The target was a TonB family protein from Acidiphilium sp. PM.

Target sequence: MHVTQTMRMLGVNGTAFIEFTLAPNGKLLSAQVYRSSGNPLIDRAALDAVRHHRFPPFPGTEDKTFAVPIEIRVGE

Starting nanobody, numbered sequentially along the chain: EVQLVESGGGLVQAGESLRLSCAASGSIDGFISLGWYRQPPGKQREGVAAIVLRVFRWYAESVKGRFAISKANAKNTVYLQMNSLRPEDTAVYYCKVERPTGDYWGQGTQVTVSS

Folding the sequences together gives this model.
Amino acid sequence: MHVTQTMRMLGVNGTAFIEFTLAPNGKLLSAQVYRSSGNPLIDRAALDAVRHHRFPPFPGTEDKTFAVPIEIRVGE
Amino acid sequence: EVQLVESGGGLVQAGESLRLSCAASGSIDGFISLGWYRQPPGKQREGVAAIVLRVFRWYAESVKGRFAISKANAKNTVYLQMNSLRPEDTAVYYCKVERPTGDYWGQGTQVTVSS
């Protein structure tokens, strides 16, 4: 989890819904905010969490898209 | 392929607690999300709590502060601790694992909360 120093100092928390697409080799092809937390710092942190996550490869030839809620909690 | 079996449901009074368990037949590592859904009587299935990308915990607003999700990796088991239960928490609770290879669901466990 990547939380900026500013977010730590302010104690912000929130949930963003992130939509992302993986290729079968585990490569992240796209990621975007599907539903905003209402706070752009939280939204950016949630996107960064997905972008820095290492996804394992999976069988098949089709890209797959997921939508997940990511709660950013300062201090954890 | 993973099989999921829920347990711990039952009939309780409002304000009481229950702990649900979901045992997996194999490793549940590599999940996109791992968590609990519920289907109240006459309503659509809804998300309750999830562990997302191994580290993020999410809760539906209606259960935040009352329910806690946890995972015991050595036992391939996910738990849902349900405190301060209310009649509106009455539902069949399902465990779900979302992986790039597909979604896996348990068969569900009934939770009934009487007033």

Nothing was measured in the lab: every structure and every outcome here is a computed prediction.

## Trial 1: Gly30

The first change was glycine 30 to threonine, at a CDR1 position with no consistent contact with the target. The variant behaved as an improved binder in the prediction and became the parent, the design on which further changes were made. Thr30 made no lasting contact either, so the benefit was probably indirect, perhaps from restraining a flexible loop.

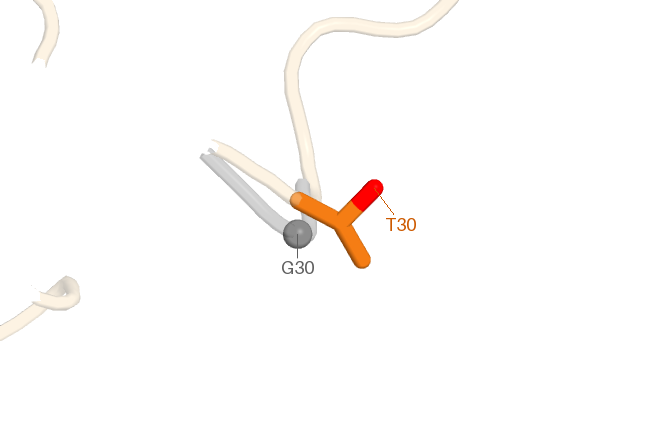
Glycine 30 to threonine, with the old residue gray and the new one orange; target residues, blue in close-ups, are too distant to appear here. Throughout, dashed lines are the polar contacts of just the one model drawn; some don't hold up in repeat predictions, and the text doesn't count them.

## Trial 2: Arg54

In the binder's CDR2, arginine 54, which had no regular partner on the target, was changed to tryptophan. The predicted effect was weaker binding, and the parent was kept. Trp54 lay against target His53, but binder Leu53 lost target Val50. The bulky ring may have gained its contact at the cost of unseating its neighbour.

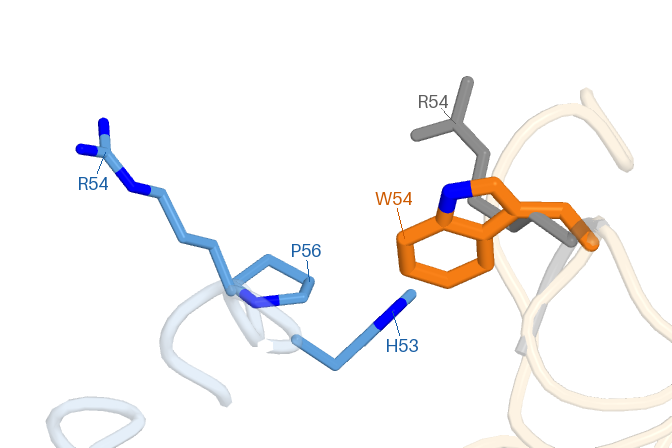
Binder arginine 54 to tryptophan, with target His53, Arg54 and Pro56.

## Trial 3: Arg99

Arginine 99 to valine altered a CDR3 residue that only grazed target Phe66. With this change the complex was expected to be about as stable as before, and it was not adopted. Val99 grazed the same ring, suggesting that neither side chain contributed much. Binder Pro100 lost its backbone hydrogen bond to target Lys64 without evident cost.

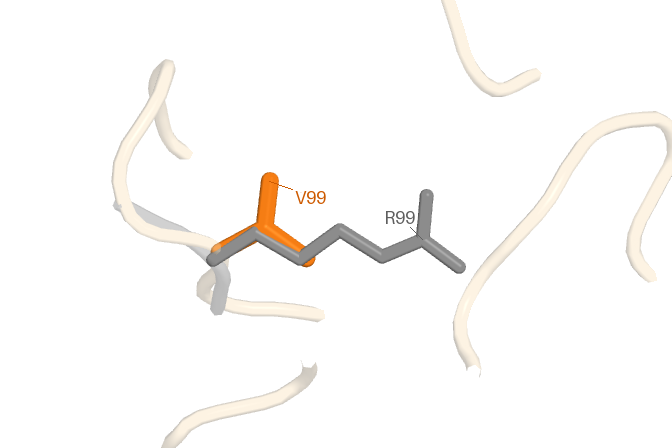
Arginine 99 to valine, with no target residue near enough to be drawn.

## Trial 4: Ile32

Isoleucine 32 in CDR1, which sat against target Phe20, Phe55 and Phe66, was changed to aspartate. This greatly weakened predicted binding and was discarded. The variant could not be placed reliably on the target, so its contacts were unknown. A carboxylate is costly to strip of water, and a cluster of phenylalanines would probably offer little in return.

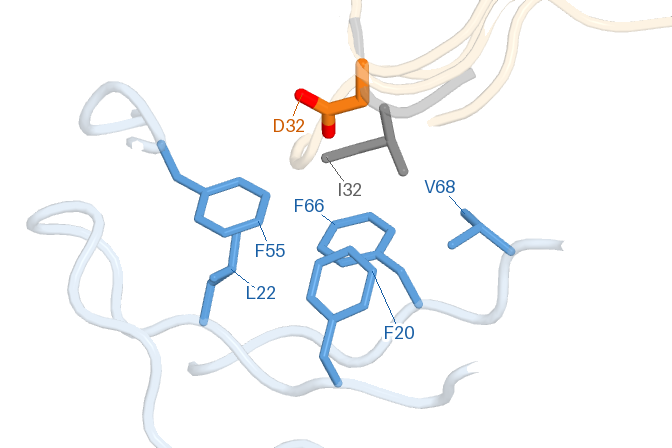
Isoleucine 32 to aspartate, overlaid on the parent's pose, with target Phe20, Leu22, Phe55, Phe66 and Val68.

## Trial 5: Trp58

Tryptophan 58 to tyrosine exchanged the CDR2 ring that rested on target Thr15 and Pro69. Modelled binding deteriorated relative to the parent, so tryptophan stayed. Tyr58 reached both of the same residues, but its smaller ring probably covered that surface less fully than the indole had.

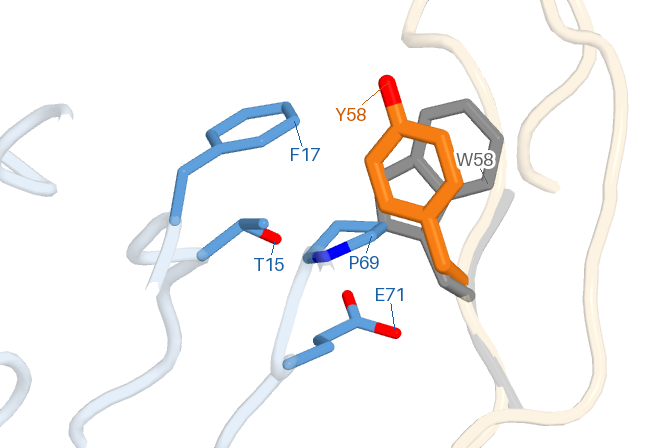
Tryptophan 58 to tyrosine, with target Thr15, Phe17, Pro69 and Glu71.

## Trial 6: Pro100

In CDR3, proline 100 was changed to valine. The proline had touched target Phe58 and Phe66 and made a backbone hydrogen bond to target Lys64. The variant was predicted to be a better binder and became the new parent.

Val100 preserved those interactions and added target Pro56. Elsewhere, binder Phe56 picked up target Ile72, while binder Thr101 eased away from target Pro59. The branched side chain may have fitted this hydrophobic patch more fully, or the loop may have settled better without proline's constraint.

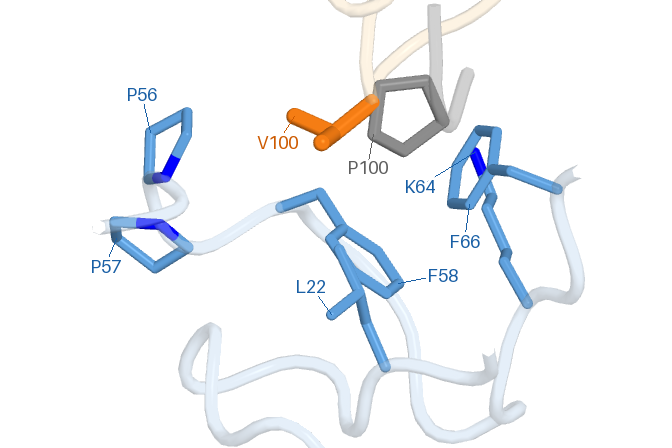
Proline 100 to valine, with target Pro56, Phe58, Lys64 and Phe66 among the residues shown.

## Trial 7: Val55

Valine 55, a CDR2 residue with no persistent target contact, was changed to arginine. The computed effect was stronger binding, and the change was carried forward. Arg55 only brushed target Met1, which hardly explained the gain. A charged side chain may have suited this peripheral site better, possibly helped by attraction to nearby target Glu76, though no salt bridge was seen.

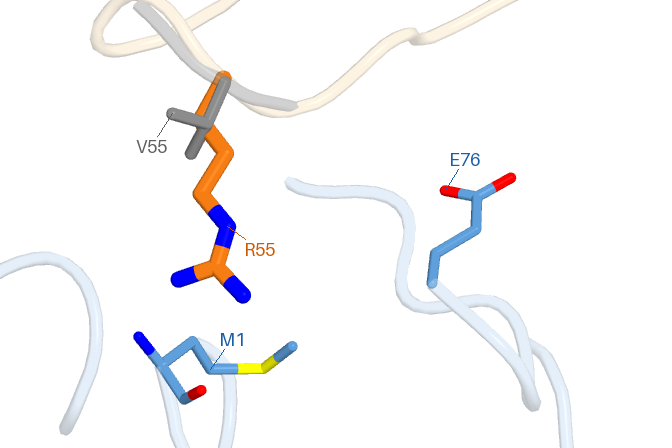
Valine 55 to arginine, with target Met1 and Glu76.

## Trial 8: Ile32

Isoleucine 32 to leucine moved the branch point of the CDR1 side chain lying against target Phe20, Phe55 and Phe66. The resulting complex was predicted to be much less stable, and isoleucine was retained. Leu32 still met all of those rings, but binder Leu53 lost target Phe55 and binder Glu98 lost target Phe66. Hydrophobicity alone was apparently not enough here, and isoleucine's shape may have let the surrounding residues seat properly.

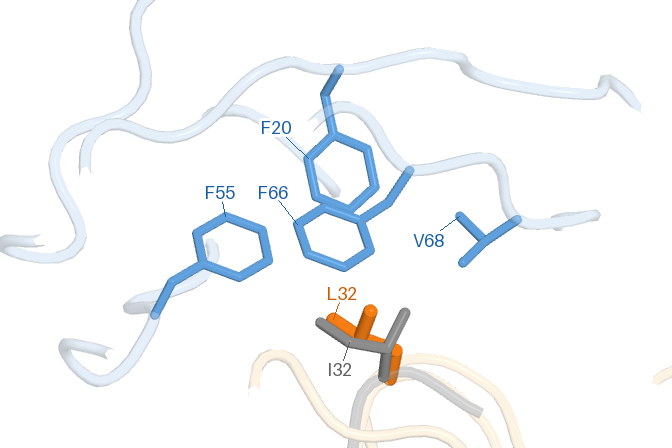
Isoleucine 32 to leucine, with target Phe20, Phe55, Phe66 and Val68.

## Trial 9: Arg57

Arginine 57 in CDR2, in marginal contact with target Glu71, was changed to threonine. This left predicted binding essentially as it was, and the parent stood. Thr57 made the same glancing contact, so a positive charge seemed dispensable at this position.

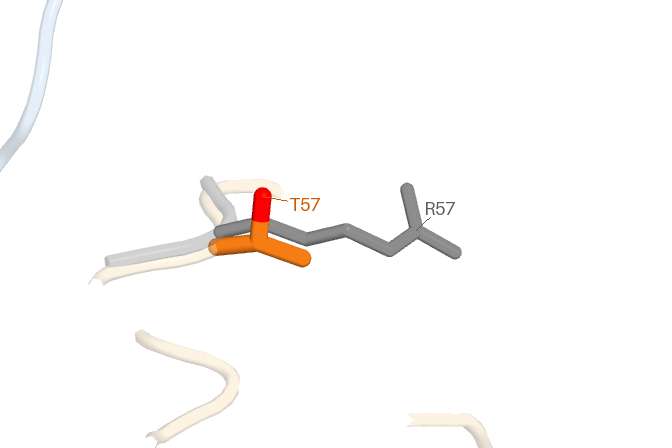
Arginine 57 to threonine, with no target residue close enough to show.

## Trial 10: Trp58

Tryptophan 58 was changed to lysine. In the current parent, this CDR2 indole lay across target Thr15, Pro69 and Glu71. Computed binding fell far below the parent's, and the change was dropped.

Lys58 held on to Pro69 alone. Binder Val52 lost target Pro69, binder Glu98 lost target Phe66, and the backbone hydrogen bond from binder Tyr59 to target Glu71 disappeared, although binder Arg54 gained target His53. Taken with the tyrosine result, this suggested that the site needed a broad, flat ring more than a charge complementary to Glu71.

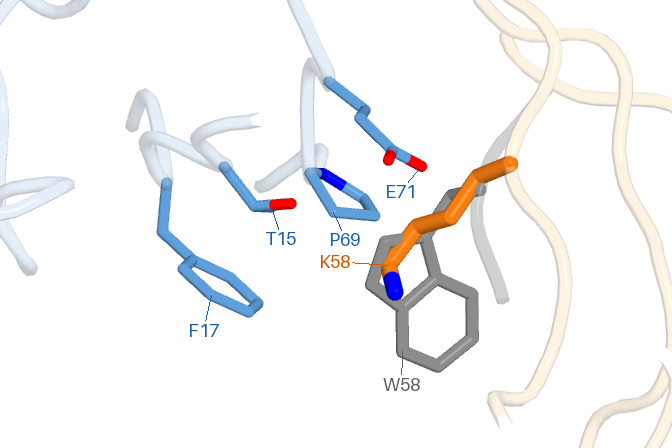
Tryptophan 58 to lysine, with target Thr15, Phe17, Pro69 and Glu71.

## Trial 11: Thr101

Threonine 101 to serine removed a methyl group from a CDR3 residue that skimmed target Phe58, Pro59 and Lys64. In the prediction, the variant behaved much like the parent, and it was not taken forward. Ser101 formed a backbone hydrogen bond to target Lys64. Such a bond may be worth little at the edge of an interface, where water competes for it.

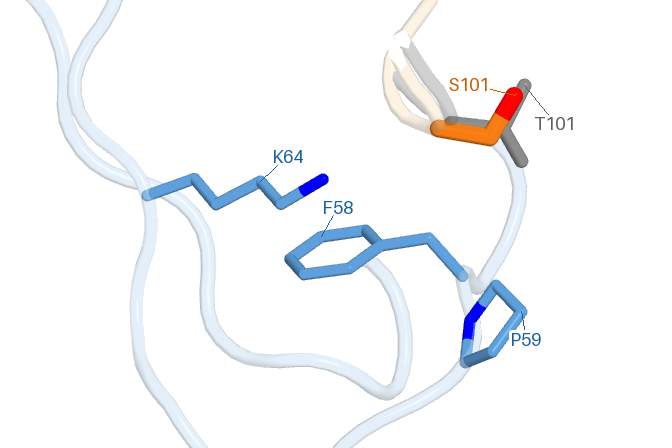
Threonine 101 to serine, with target Phe58, Pro59 and Lys64.

## Trial 12: Leu53

Leucine 53 in CDR2, nestled against target Val50, His53 and Phe55, was changed to isoleucine. The expected effect was much weaker binding, so leucine remained. Ile53 kept target Val50 and His53 but traded Phe55 for Ala49, and binder Trp58 and Tyr59 both lost their hold on target Glu71. Branching closer to the backbone probably redirected the side chain and shifted the rest of CDR2.

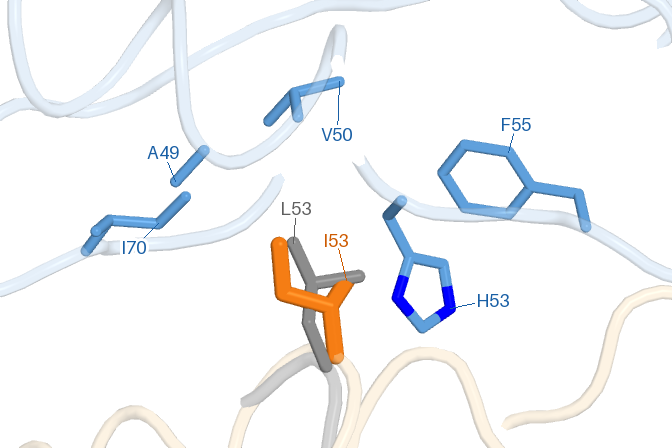
Leucine 53 to isoleucine, with target Ala49, Val50, His53, Phe55 and Ile70.

## Trial 13: Leu34

Leucine 34 to isoleucine changed a CDR1 residue that had no sustained contact with the target. With it, the modelled complex was far less stable, and the parent was kept. Ile34 also stayed off the target, but binder Ile32 lost target Phe20 and Phe55, and binder Trp58 lost target Glu71. Leu34 probably supported the binding loops from within the nanobody, where a different shape could displace Ile32.

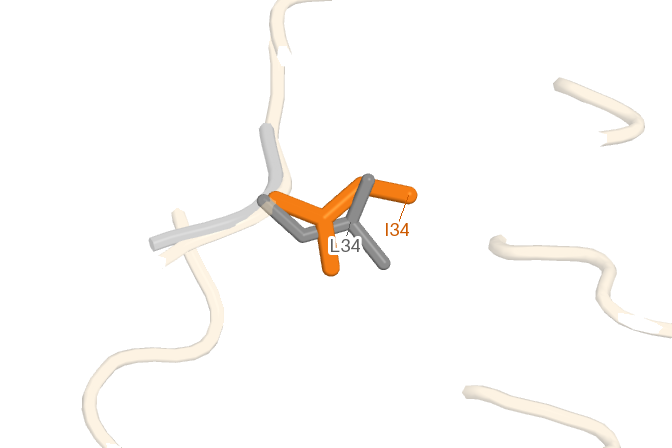
Leucine 34 to isoleucine, with no target residue within drawing range.

## Trial 14: Thr30

Threonine 30 in CDR1, by now lightly touching target Pro56, was changed to isoleucine. The change sharply weakened predicted binding and was rejected. Ile30 had no settled target contact, and binder Trp58 and Tyr59 lost their interactions with target Glu71. The local contacts did not explain so large an effect. Since threonine outperformed both glycine and the similarly branched isoleucine, its hydroxyl or modest size may have mattered beyond any stiffening of the loop.

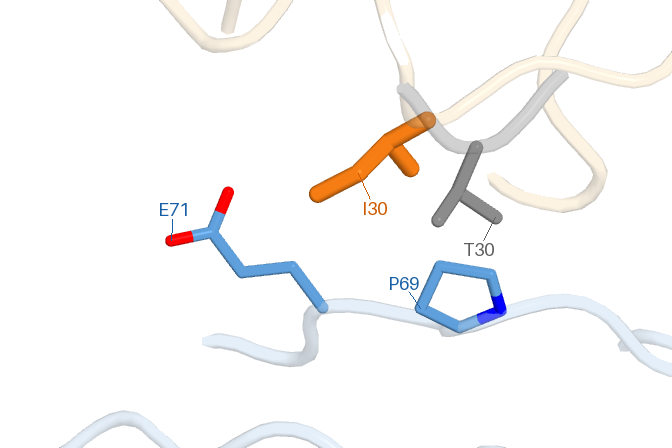
Threonine 30 to isoleucine, with the parent overlaid on the variant's pose and target Pro69 and Glu71 shown.

## Trial 15: Arg55

Arginine 55 to glycine removed the CDR2 side chain that brushed target Met1. Predicted binding declined against the parent, and arginine stayed. Gly55 had no regular target contact. Binder Arg54 gained target His53, while binder Trp58 and Tyr59 let go of target Glu71. Glycine may have loosened the loop, but arginine's advantage over valine as well hinted that its charge or length was useful.

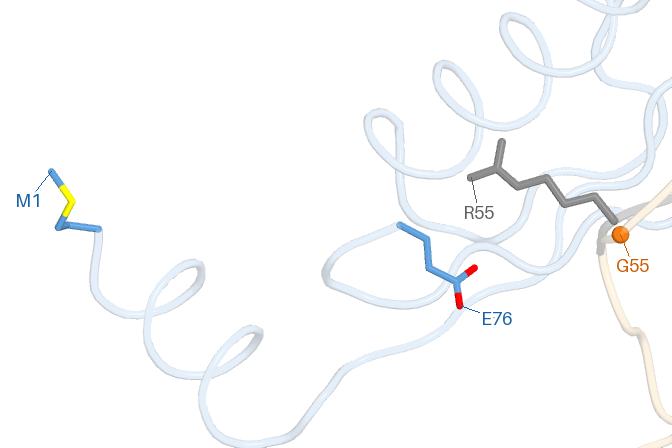
Arginine 55 to glycine, with target Met1 and Glu76.

## Trial 16: Phe56

Phenylalanine 56 in CDR2, whose ring lay among target Met1, Ala49 and Ile70, was changed to threonine. The variant was modelled as a severely compromised binder and was set aside. Thr56 made only faint contact with target Ile70 and Glu71, and the links from binder Trp58 and Tyr59 to Glu71 were lost. The small, polar side chain probably left a hydrophobic space unfilled.

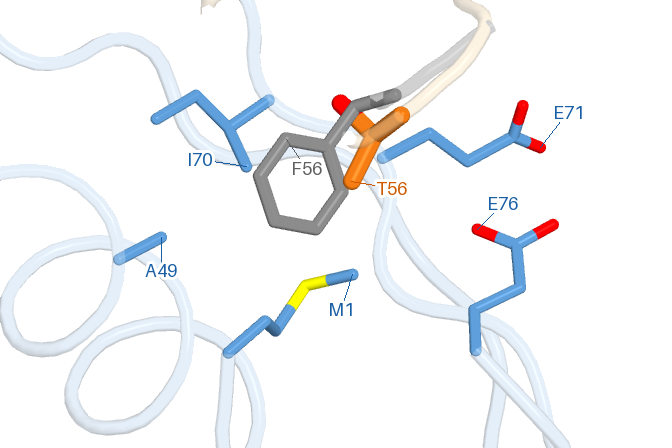
Phenylalanine 56 to threonine, with target Met1, Ala49, Ile70, Glu71 and Glu76.

## Trial 17: Leu53

Leucine 53 to proline replaced the CDR2 side chain that met target Val50, His53 and Phe55. Binding was predicted to become far weaker, and the change was not kept. No dependable binding pose emerged. Proline lacks leucine's reach and restricts the backbone, so this result, like that for isoleucine, was consistent with a site that needed leucine's particular shape.

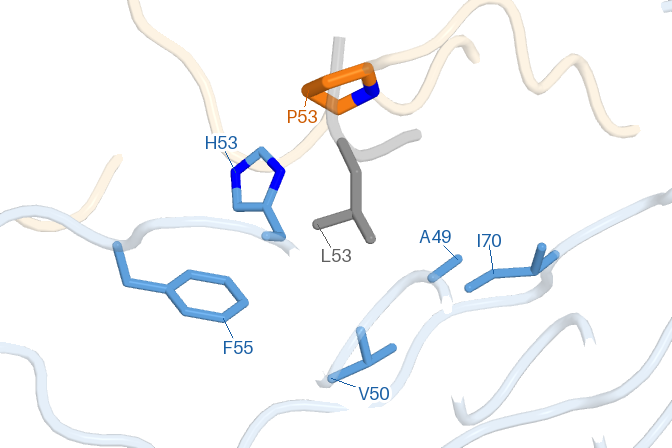
Leucine 53 to proline, superimposed on the parent's pose, with target Ala49, Val50, His53, Phe55 and Ile70.

## Trial 18: Arg57

Arginine 57 to glutamate reversed the charge of the CDR2 residue that just reached target Glu71. The complex was expected to be less stable as a result, and the parent was retained. Glu57 made the same marginal contact. Because neutral threonine had been tolerated, repulsion between the carboxylates was a likelier cause than loss of the arginine.

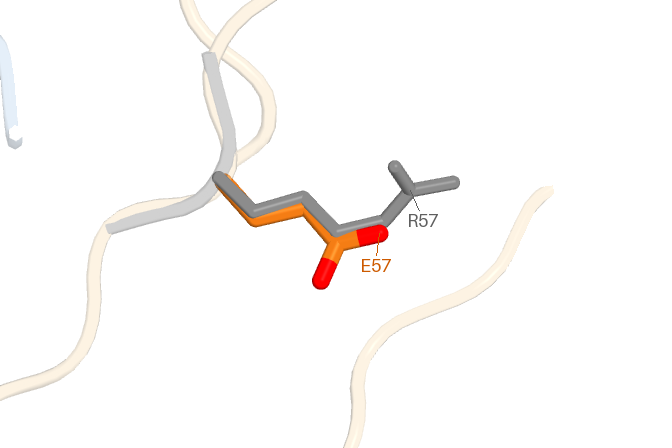
Arginine 57 to glutamate, with no target residue near enough to appear.

## Trial 19: Val52

Valine 52 in CDR2, resting on Val68 and Pro69 of a target strand, was changed to proline. This greatly reduced computed binding, and valine was kept. Pro52 touched the same residues and binder Leu53 gained target Ile70, but binder Trp58 and Tyr59 lost target Glu71. Proline, with its constrained ring and missing amide hydrogen, may have distorted the backbone that aligned CDR2 with the strand.

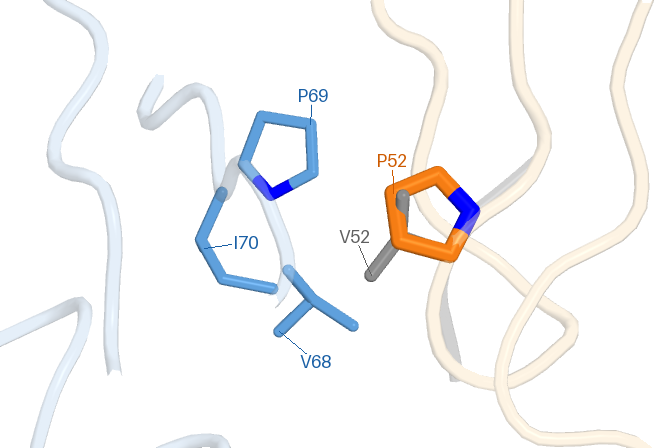
Valine 52 to proline, with target Val68, Pro69 and Ile70.

## The final design

The best design was the parent established in trial 7, carrying glycine 30 to threonine, valine 55 to arginine and proline 100 to valine. It was predicted to bind far better than the starting nanobody, and its interface was modelled with confidence.

Final sequence: EVQLVESGGGLVQAGESLRLSCAASGSIDTFISLGWYRQPPGKQREGVAAIVLRRFRWYAESVKGRFAISKANAKNTVYLQMNSLRPEDTAVYYCKVERVTGDYWGQGTQVTVSS

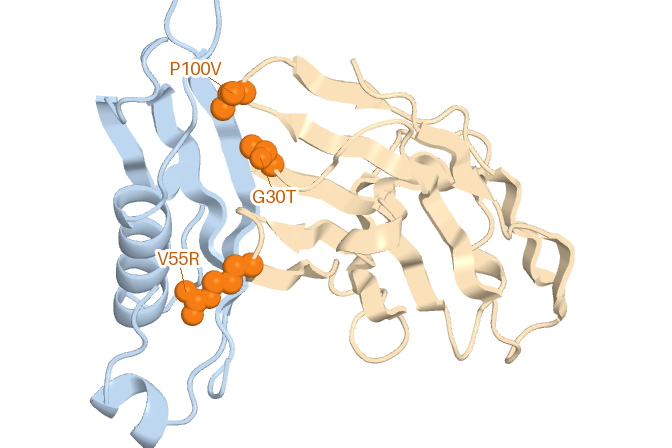
The final complex, with the target pale blue, the binder pale orange and the side chains that differ from the start as orange spheres.

## What the target wants

The predictions favored closely fitted hydrophobic side chains on the target's aromatic surface. Binder Ile32 sat against target Phe20, Phe55 and Phe66, and binder Leu53 against target Val50, His53 and Phe55. Neither tolerated even its own isomer. In CDR3, valine was preferred to proline at position 100, where it met target Pro56, Phe58 and Phe66 and kept a backbone hydrogen bond to target Lys64. Binder Glu98 also leaned on Phe66.

Along the target strand from Val68 to Glu71, the predictions favored valine at binder position 52 and large aromatic rings at 56 and 58, with tryptophan ahead of tyrosine at 58. Target Glu71 also made a backbone hydrogen bond with binder Tyr59 and a salt bridge with the binder's framework Lys64, though neither binder residue was varied. Many of the poorer variants lost the Trp58 and Tyr59 contacts with Glu71.

Binder positions with little or no contact mattered too: threonine was favored at 30, leucine at 34 and arginine at 55. Valine at 99, serine at 101 and threonine at 57 made little difference. The predictions argued against putting charge in place of the hydrophobic contacts at 32 or 58, shrinking the aromatic side chains, or introducing proline at 52 or 53, tryptophan at 54 or glutamate at 57.